# Substitutions in a nanobody against a Martelella head-tail adaptor protein

A phenylalanine on a strand of the Martelella head-tail adaptor protein was the most distinctive residue of the site examined here. It lay among isoleucine and valine side chains, in a surface that also carried histidine, arginine and glutamate. The binder was a 115-residue nanobody (VHH).

Target sequence: MQALDPGAFSVRLELLSPVSVSDGQGGAEISYSLVERLWARLEPVSIGFDEEANGSVVRVTHEIWMRARSDLAPGMRLRMGSRNFAINGWRDPDETGRYTVCRTEEVGL

Starting nanobody: QLQLVESGGGLVQAGGSMRLSCAASRNVATSLMGWHRQAPGKQRELVAYIFYESIYYADSVKGRFTISRDNTKNTVYLQMNSLKVEDTAVYYCAAGDVQLKKLYWGQGTQVTVSS

Computed backbone of the complex, before any changes:
Amino acid sequence: MQALDPGAFSVRLELLSPVSVSDGQGGAEISYSLVERLWARLEPVSIGFDEEANGSVVRVTHEIWMRARSDLAPGMRLRMGSRNFAINGWRDPDETGRYTVCRTEEVGL
Amino acid sequence: QLQLVESGGGLVQAGGSMRLSCAASRNVATSLMGWHRQAPGKQRELVAYIFYESIYYADSVKGRFTISRDNTKNTVYLQMNSLKVEDTAVYYCAAGDVQLKKLYWGQGTQVTVSS
């Protein structure tokens, strides 16, 4: 089950793309469609309390590693069961073209 | 609503041990659970948190304090060993609901370490 690297991509995620769905009133709401299931590695970056918002609030961010891909776009999410991760950005972490690392924040539905 | 009740605080000699408990009124397995403390005249500081497999300790307590939880009892613990006078503070349990971005606090329990 492990990839070739001991810290390998062992978490199964769903990549989701936003879809505007008419609300019947001339507006729209966002739903999500599955783009692909993929293997990933989750690395927590910041887990805790955000001190800037008049008291403490909860904020959890991860870097999520996957095989390189070129189809990421703003508004996409990653999902692991009931956990959702908003994709805030991505990069090639070692400039080899092998990997993509997504910077994410854990969000609700 | 989520209610948190701390217990286990009190007076202890320096070098001693104490265990704090935080009982939650509902399941908190998916919540960020943590302990903060506030000494007189100081800002409240994060001591430790637990979230799924991720555990954090402040440098000042690392190696001496252990956070753990029992999800069947909706309870989080802070085991404090090798206590120092500097650990004297009110200790607060906190629960963060990541989906709602909402934070809940307990009432606090006093820990006093005497030399």
């Amino acid at each position: 089950m492990q990839a070739l690297d001991p810290g390998a991509f062992s978490v199964r995620l769903e990549l989701l793309s936003p879809v505007s769905v008419s609300d019947g009133q001339g507006g729209a709401e966002i739903s999500y469609s599955l783009v692909e299931r993929l293997w990933a590695r989750l690395e927590p970056v910041s887990i805790g309390f955000d001190e800037e918002a008049n008291g403490s609030v909860v904020r959890v961010t991860h870097e999520i590693w996957m095989r390189a891909r070129s189809d990421l776009a703003p508004g996409m999410r990653l999902r692991m069961g009931s956990r959702n991760f908003a994709i805030n950005g991505w990069r090639d972490p070692d400039e080899t073209g092998r990997y993509t690392v997504c910077r994410t924040e854990e969000v609700g539905l | 609503q989520l209610q948190l009740v701390e217990s286990g605080g009190g007076l202890v000699q320096a070098g001693g041990s104490m265990r704090l408990s935080c009982a939650a009124s509902r399941n908190v397995a998916t919540s960020l659970m943590g302990w903060h403390r506030q000494a007189p005249g100081k800002q409240r500081e994060l001591v430790a948190y637990i979230f799924y497999e991720s555990i954090y300790y402040a440098d000042s307590v690392k190696g001496r304090f252990t956070i753990s939880r029992d999800n069947t009892k909706n309870t989080v613990y802070l085991q404090m060993n090798s206590l120092k006078v500097e650990d004297t503070a009110v200790y607060y349990c906190a629960a963060g609901d990541v989906q709602l971005k909402k934070l809940y606090w307990g009432q606090g329990t006093q820990v006093t370490v005497s030399s």

All structures and binding effects described here were inferred by computation, and none was observed experimentally. Numbering is sequential along each chain and follows no antibody scheme.

In the starting model, binder L32 (CDR1), H36 and L46 (framework), and A94 and L103 (CDR3) surrounded that phenylalanine, target F49. CDR2 lay against target I47, V60, R83 and E106, while CDR3 also reached target V58 and the stretch from E105 to G108. Each variant was made from and compared with the current lead, initially the starting nanobody.

## Y49I

Y49I in CDR2 probably left the nanobody binding less tightly. The tyrosine had rested against target I47 and hydrogen-bonded to its backbone. Isoleucine is shorter, branched and has no hydroxyl to make that bond, but the variant could not be placed reliably on the target, so the cause remained uncertain.

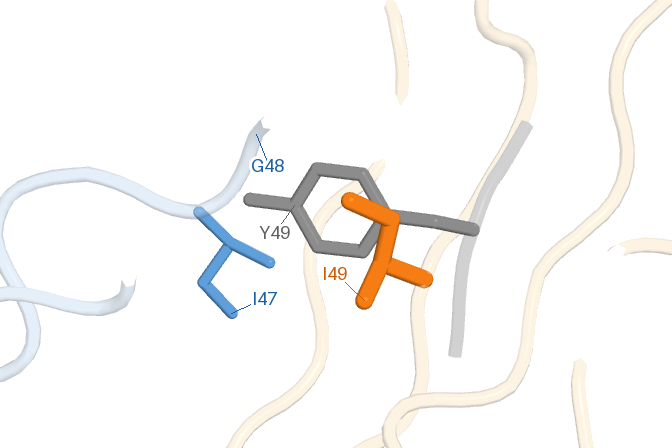
Binder Y49I beside target I47 and G48, with the old side chain in gray, the new one in orange and target residues in blue. Here and below, any dashes link polar atoms that lie close in one sampled model; the discussion ignores those that don't recur across predictions.

## F51Y+Q99S

With F51Y+Q99S, predicted binding improved. In CDR2, Y51 kept the phenylalanine's contacts with target I47, V60 and E106 and added a hydrogen bond to E106. In CDR3, Q99 had lain against target G108, whereas serine only grazed V107 and G108. A hydroxyl facing a glutamate plausibly explained the gain, although neither substitution was tested alone. This variant became the current lead.

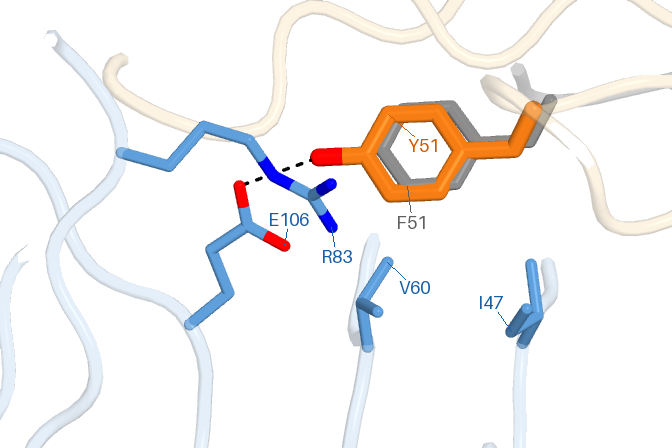
Binder F51Y among target I47, V60, R83 and E106.

## Y49A+V98I

After Y49A+V98I, computed affinity was about level with the current lead, which was retained. Binder A49 still touched target I47 but lost the backbone hydrogen bond. In CDR3, I98 added target V107 to the valine's contacts with V58, V60 and E106.

Elsewhere, binder S54 gained contact with target P44 and a hydrogen bond to H62, and binder Y56 met target I47 as binder Y51 left it. The salt bridge from binder K101 to target E105 disappeared. These gains and losses may have cancelled.

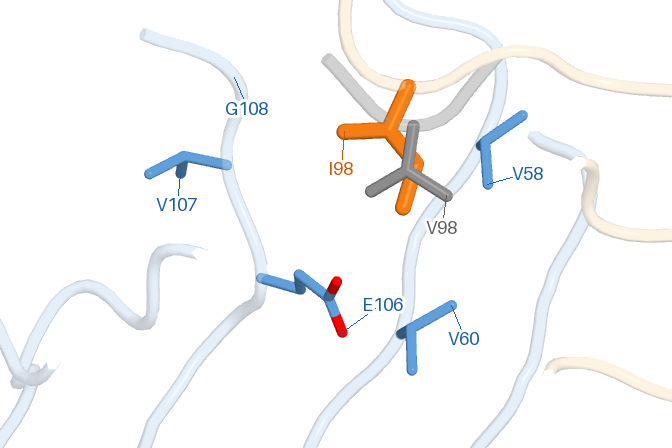
Binder V98I near target V58, V60, E106, V107 and G108.

## S54E

The S54E variant was predicted to bind about as well as the current lead and was not kept. This CDR2 serine had only brushed target P44 and I47. The longer glutamate settled against target P44 and H62 and hydrogen-bonded to the histidine. Binder L103 also gained target V58, but binder Y51 lost target I47. That loss, or the cost of partly burying a charge, may have offset the additions.

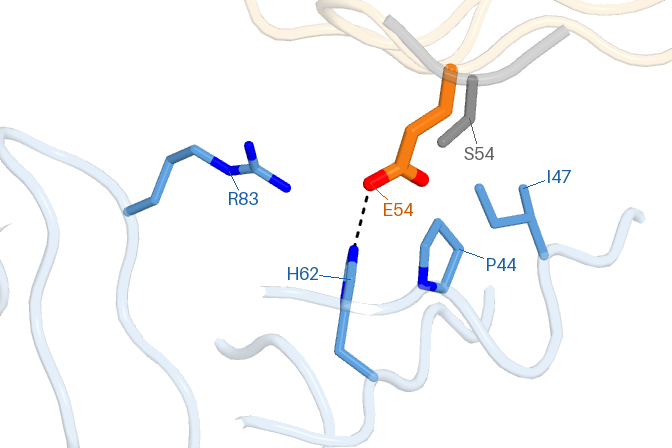
Binder S54E beside target P44, I47, H62 and R83.

## L103W

L103W in CDR3 was computed to be unfavorable for binding. Tryptophan preserved the leucine's contact with target F49 and extended to target S56 and V58, while binder V98 lost target V60. The bulky ring may have made its contacts at the expense of the rest of the loop.

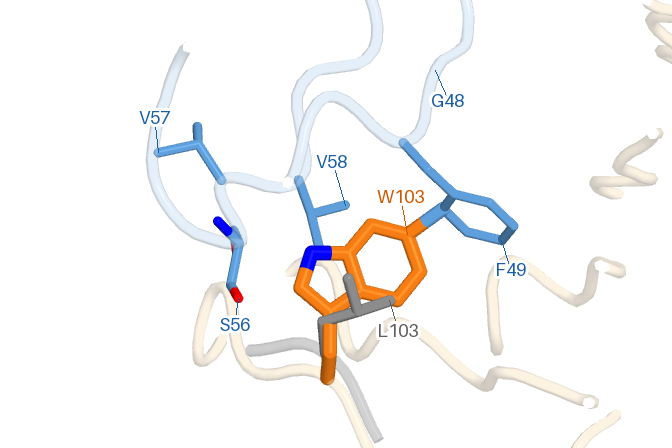
Binder L103W near target F49, S56, V57 and V58.

## G96S+K102N

G96S+K102N in CDR3 probably loosened binding. Binder G96 had skimmed target F49 and V58, and serine skimmed only V58. K102 had also lightly touched target V58, whereas asparagine had no stable partner. The nanobody shifted, bringing its S54 against target P44 but separating its Y51, A94 and V98 from target I47, F49 and E106, respectively. Losing glycine's flexibility may have altered the loop, though K102N could also have contributed.

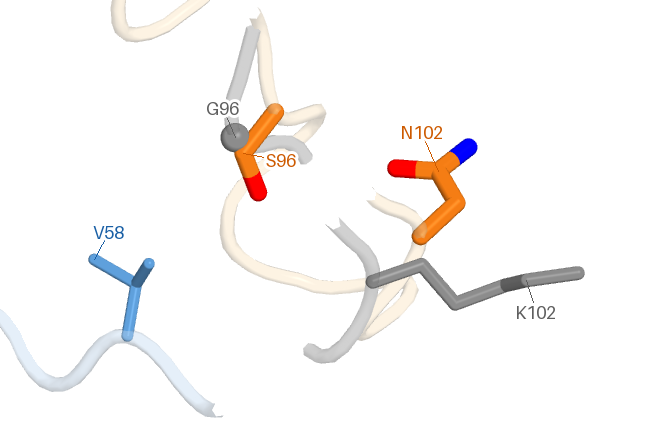
Binder G96S+K102N with target V58.

## D97Y+K102F

With D97Y+K102F, modelled binding weakened sharply. Both original CDR3 residues were charged and made only marginal contact with target V58. No dependable complex emerged for the variant, so contacts could not explain the result. Two large rings may have been incompatible with the loop's shape.

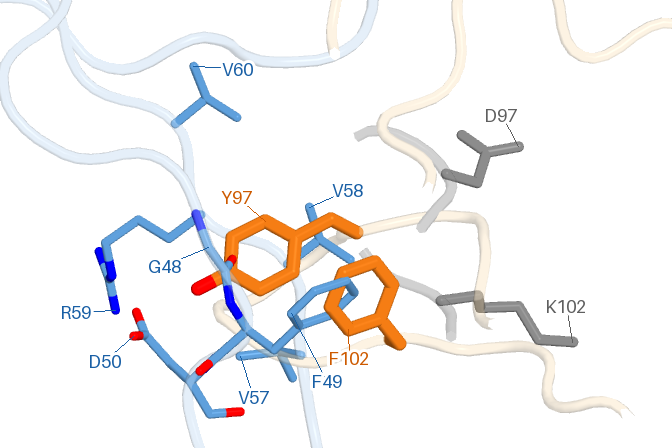
Binder D97Y+K102F laid onto the earlier design's pose, near target F49, V57, V58 and R59.

## Y49W+Y51L

After Y49W+Y51L, the nanobody showed a large loss in predicted affinity. The two CDR2 tyrosines had hydrogen-bonded to the target's I47 backbone and to its E106, respectively. The substitutions removed both hydroxyls, enlarged one ring and eliminated the other, which may have spoiled the fit. The variant's position on the target was unresolved.

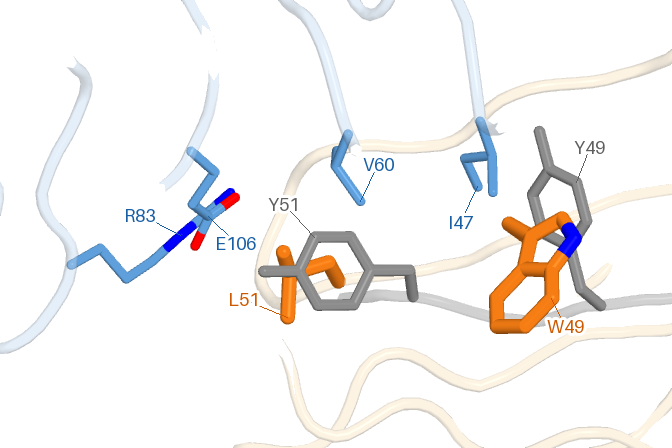
Binder Y49W+Y51L among target I47, V60, R83 and E106.

## Y51H+S99T

The Y51H+S99T variant was expected to bind less avidly than the current lead. Binder Y51 had engaged target I47, V60 and E106, while S99 had scarcely reached target V107 and G108. A smaller, more polar histidine may have covered the hydrophobic pair less well, but the new contacts were uncertain and the effect of S99T was not separated.

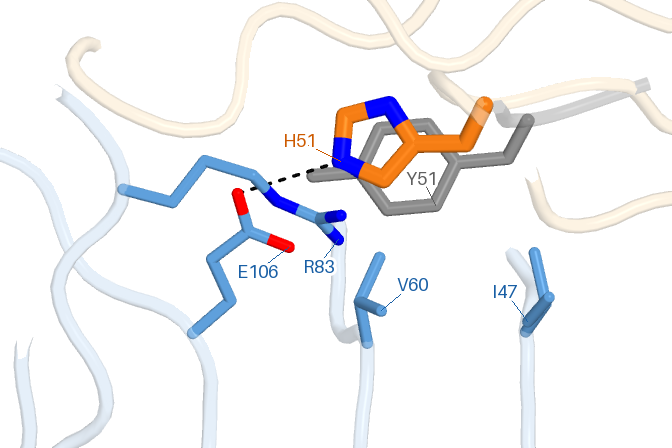
Binder Y51H beside target I47, V60, R83 and E106.

## G96L+S99F

G96L+S99F was predicted to be unfavorable. Both small CDR3 residues had made only glancing contacts, G96 with target F49 and V58, and S99 with target V107 and G108. Larger hydrophobic side chains may have crowded the interface or reshaped the loop, although there was no trustworthy arrangement to confirm this.

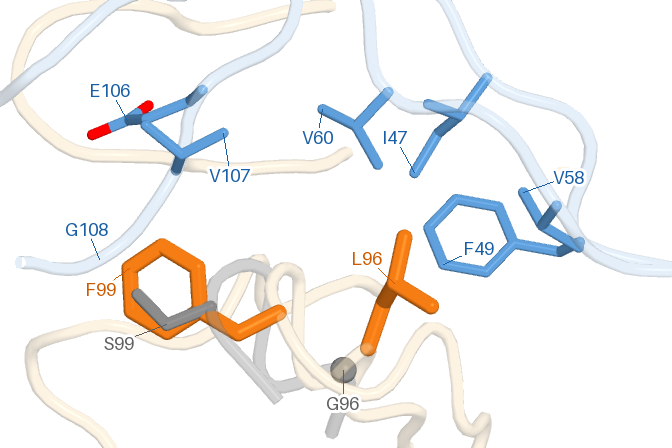
Binder G96L+S99F near target F49, V58, V107 and G108.

## Y52E+K102Y

Y52E+K102Y probably left the nanobody binding far less tightly. In CDR2, Y52 had lain against target R83, and aromatic rings generally pair well with arginine's flat, charged end. Glutamate offered an opposite charge but no ring. Binder K102 had only grazed target V58. The variant could not be positioned with confidence, and either substitution could have been responsible.

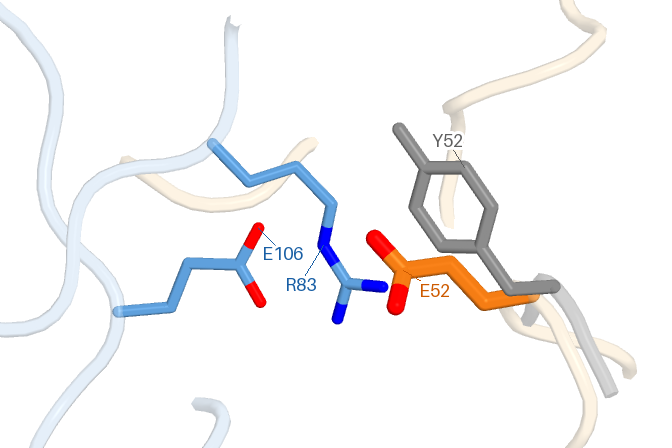
Binder Y52E laid onto the earlier design's pose, beside target R83 and E106.

## Y51D

With Y51D alone, predicted binding weakened greatly. Aspartate removed the ring that had covered target I47 and V60 and put a negative charge where tyrosine had hydrogen-bonded to target E106. Lost packing and charge repulsion were both reasonable inferences, although the model gave no reliable geometry.

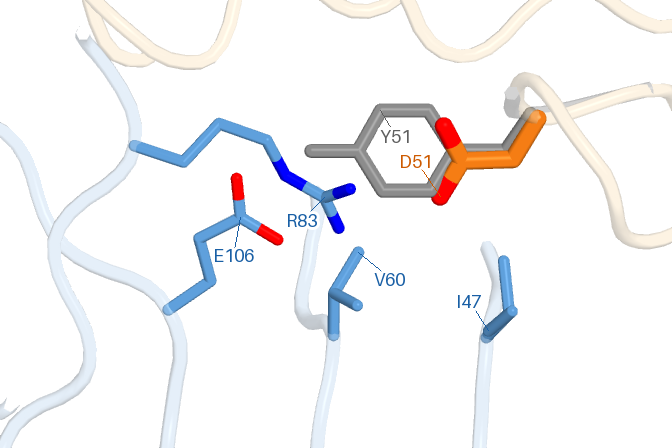
Binder Y51D laid onto the earlier design's pose, among target I47, V60, R83 and E106.

## Y49E

After Y49E, computed affinity fell below that of the current lead. Glutamate still touched target I47 but lacked the tyrosine's hydrogen bond to its backbone. Binder Y51 also lost target I47, while binder L103 gained target V58. A carboxylate probably suited this hydrophobic stretch of strand less well than a hydroxyl-bearing ring.

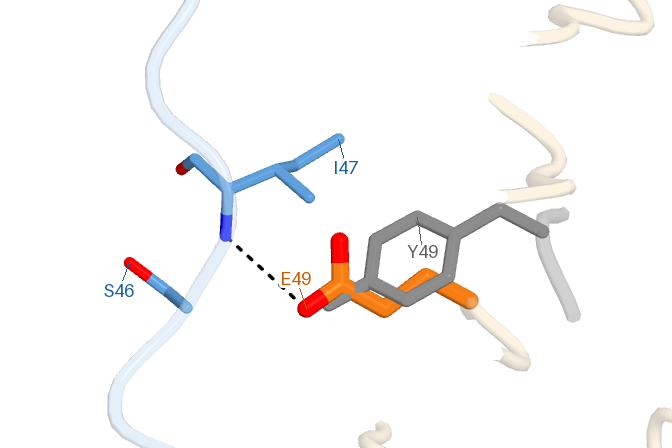
Binder Y49E next to target S46 and I47.

## A94I+L103W

The A94I+L103W variant was predicted to bind less avidly than the current lead. Binder A94 had touched target F49, but isoleucine made no consistent contact. W103 again reached beyond target F49 to S56 and V58, and binder V98 again lost target V60. Binder L32 and L46 both parted from target F49, suggesting that added bulk disrupted the cluster around that ring.

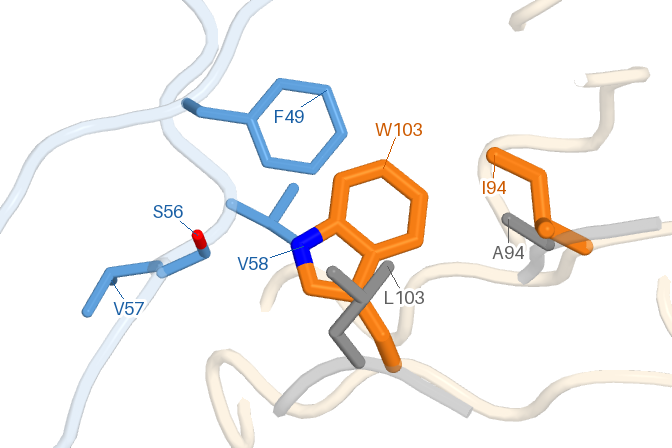
Binder A94I+L103W near target F49, S56, V57 and V58.

## V98F+K101L

V98F+K101L in CDR3 was computed to be favorable and became the current lead. F98 retained the valine's contacts with target V58, V60 and E106 and extended to V107 and G108. L101 gave up the lysine's salt bridge to target E105 and merely brushed target V57. Binder L103 gained target E51, and binder L46 lost target F49. Broader coverage by the ring may have outweighed the losses, although the two substitutions were not separated.

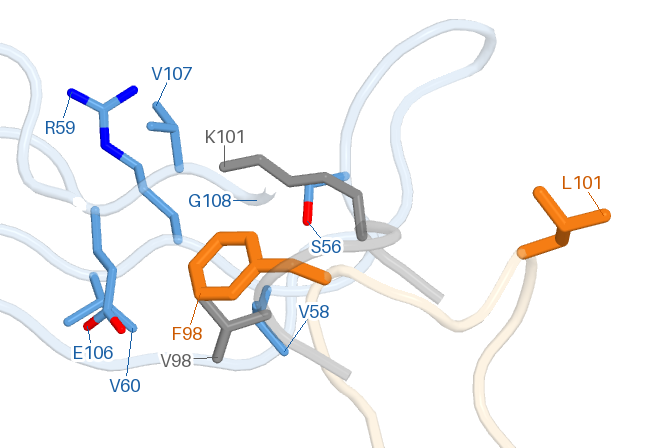
Binder V98F+K101L near target V58, V60, E106, V107 and G108.

## S54E

Applied to the current lead, S54E probably tightened binding, and it was carried forward. Where serine had skimmed target P44 and I47, glutamate again met P44 and hydrogen-bonded to H62, now also forming a salt bridge with target R83. Binder Y49 spread onto target G48 and F49, and its hydrogen bond moved from the I47 backbone to that of F49. Neither the salt bridge nor this rearrangement had accompanied the earlier S54E variant, which may explain the different outcomes.

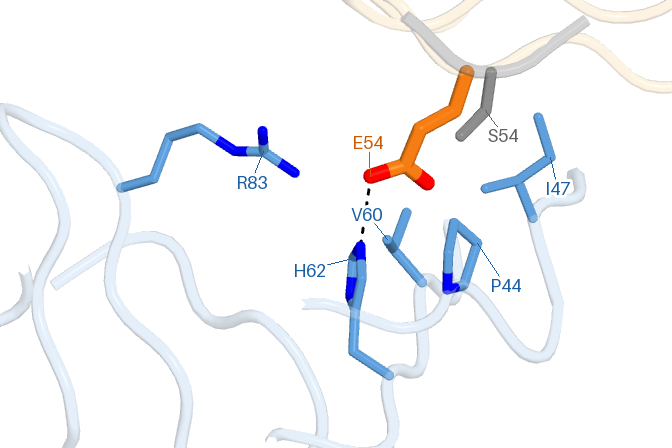
Binder S54E among target P44, I47, V60, H62 and R83.

## Y49R+G96A

With Y49R+G96A, modelled binding weakened. Arginine kept the tyrosine's contacts with target I47 and G48 but lost target F49, hydrogen-bonding to the I47 backbone instead. Binder A96 pressed against target F49, which glycine had only grazed, and binder E54 gained target I47. These additions apparently did not compensate for losing the aromatic ring, the flexible glycine or both.

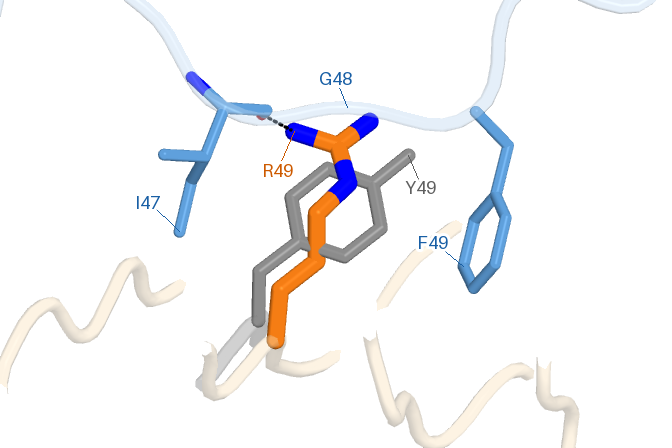
Binder Y49R along target I47, G48 and F49.

## Y56S+F98V

After Y56S+F98V, predicted affinity dropped steeply relative to the current lead. In CDR2, Y56 had rested on target I47, whereas serine found no lasting partner. Binder V98 touched only target V107, giving up the ring's contacts with V58, V60, E106 and G108. Removing hydrophobic coverage from two loops at once was the likely cause.

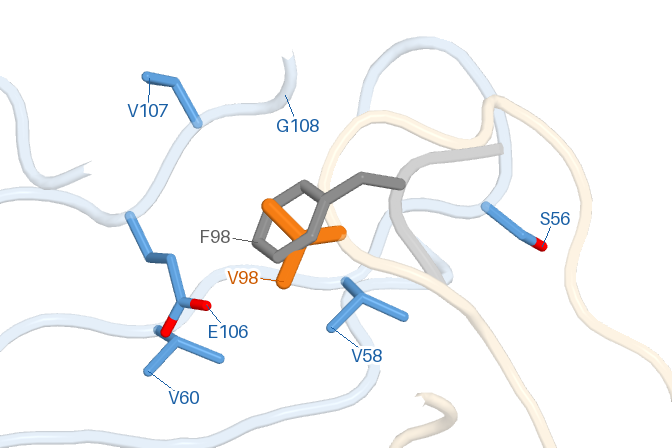
Binder F98V near target V58, V60, E106, V107 and G108.

## The final design and the target's preferences

The best design overall carried F51Y+S54E+V98F+Q99S+K101L. It was predicted to bind far better than the starting nanobody, and its interface was modelled with moderate confidence.

Final nanobody: QLQLVESGGGLVQAGGSMRLSCAASRNVATSLMGWHRQAPGKQRELVAYIYYEEIYYADSVKGRFTISRDNTKNTVYLQMNSLKVEDTAVYYCAAGDFSLLKLYWGQGTQVTVSS

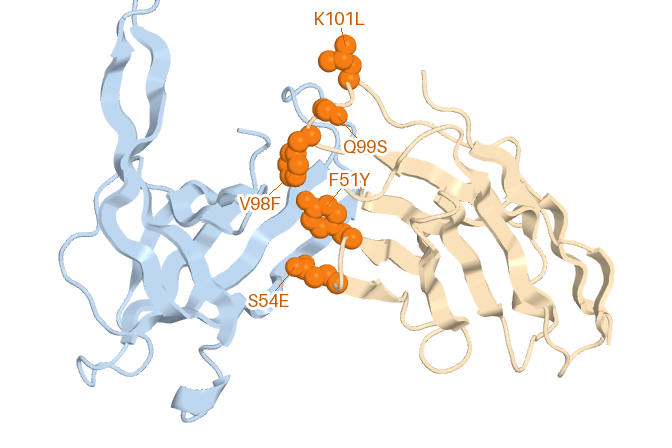
The whole final complex, with the target in pale blue, the binder in pale orange and side chains that differ from the start as orange spheres.

The predictions favored aromatic coverage of the target's hydrophobic strands, supported by well-placed polar groups. In CDR2, this meant tyrosine at 49 along the target's I47–F49 backbone, tyrosine at 51 against target V60 and E106, and tyrosines at 52 and 56 against target R83 and I47, respectively. Glutamate at binder 54 helped when it reached target R83 as well as H62. In CDR3, the favored design spread F98 across target V58, V60 and E106–G108, while the small A94 and medium-sized L103 joined binder L32 and H36 around target F49. Evidence for binder positions 52, 56, 94 and 98 came only from paired substitutions.

The predictions disfavored acidic residues at binder 49 and 51 and tryptophan at 103. Every variant replacing binder G96 or K102 also fared worse, always alongside another substitution, whereas the K101 salt bridge was dispensable. Added bulk was thus best accommodated at binder 98 and best avoided in the cluster around target F49.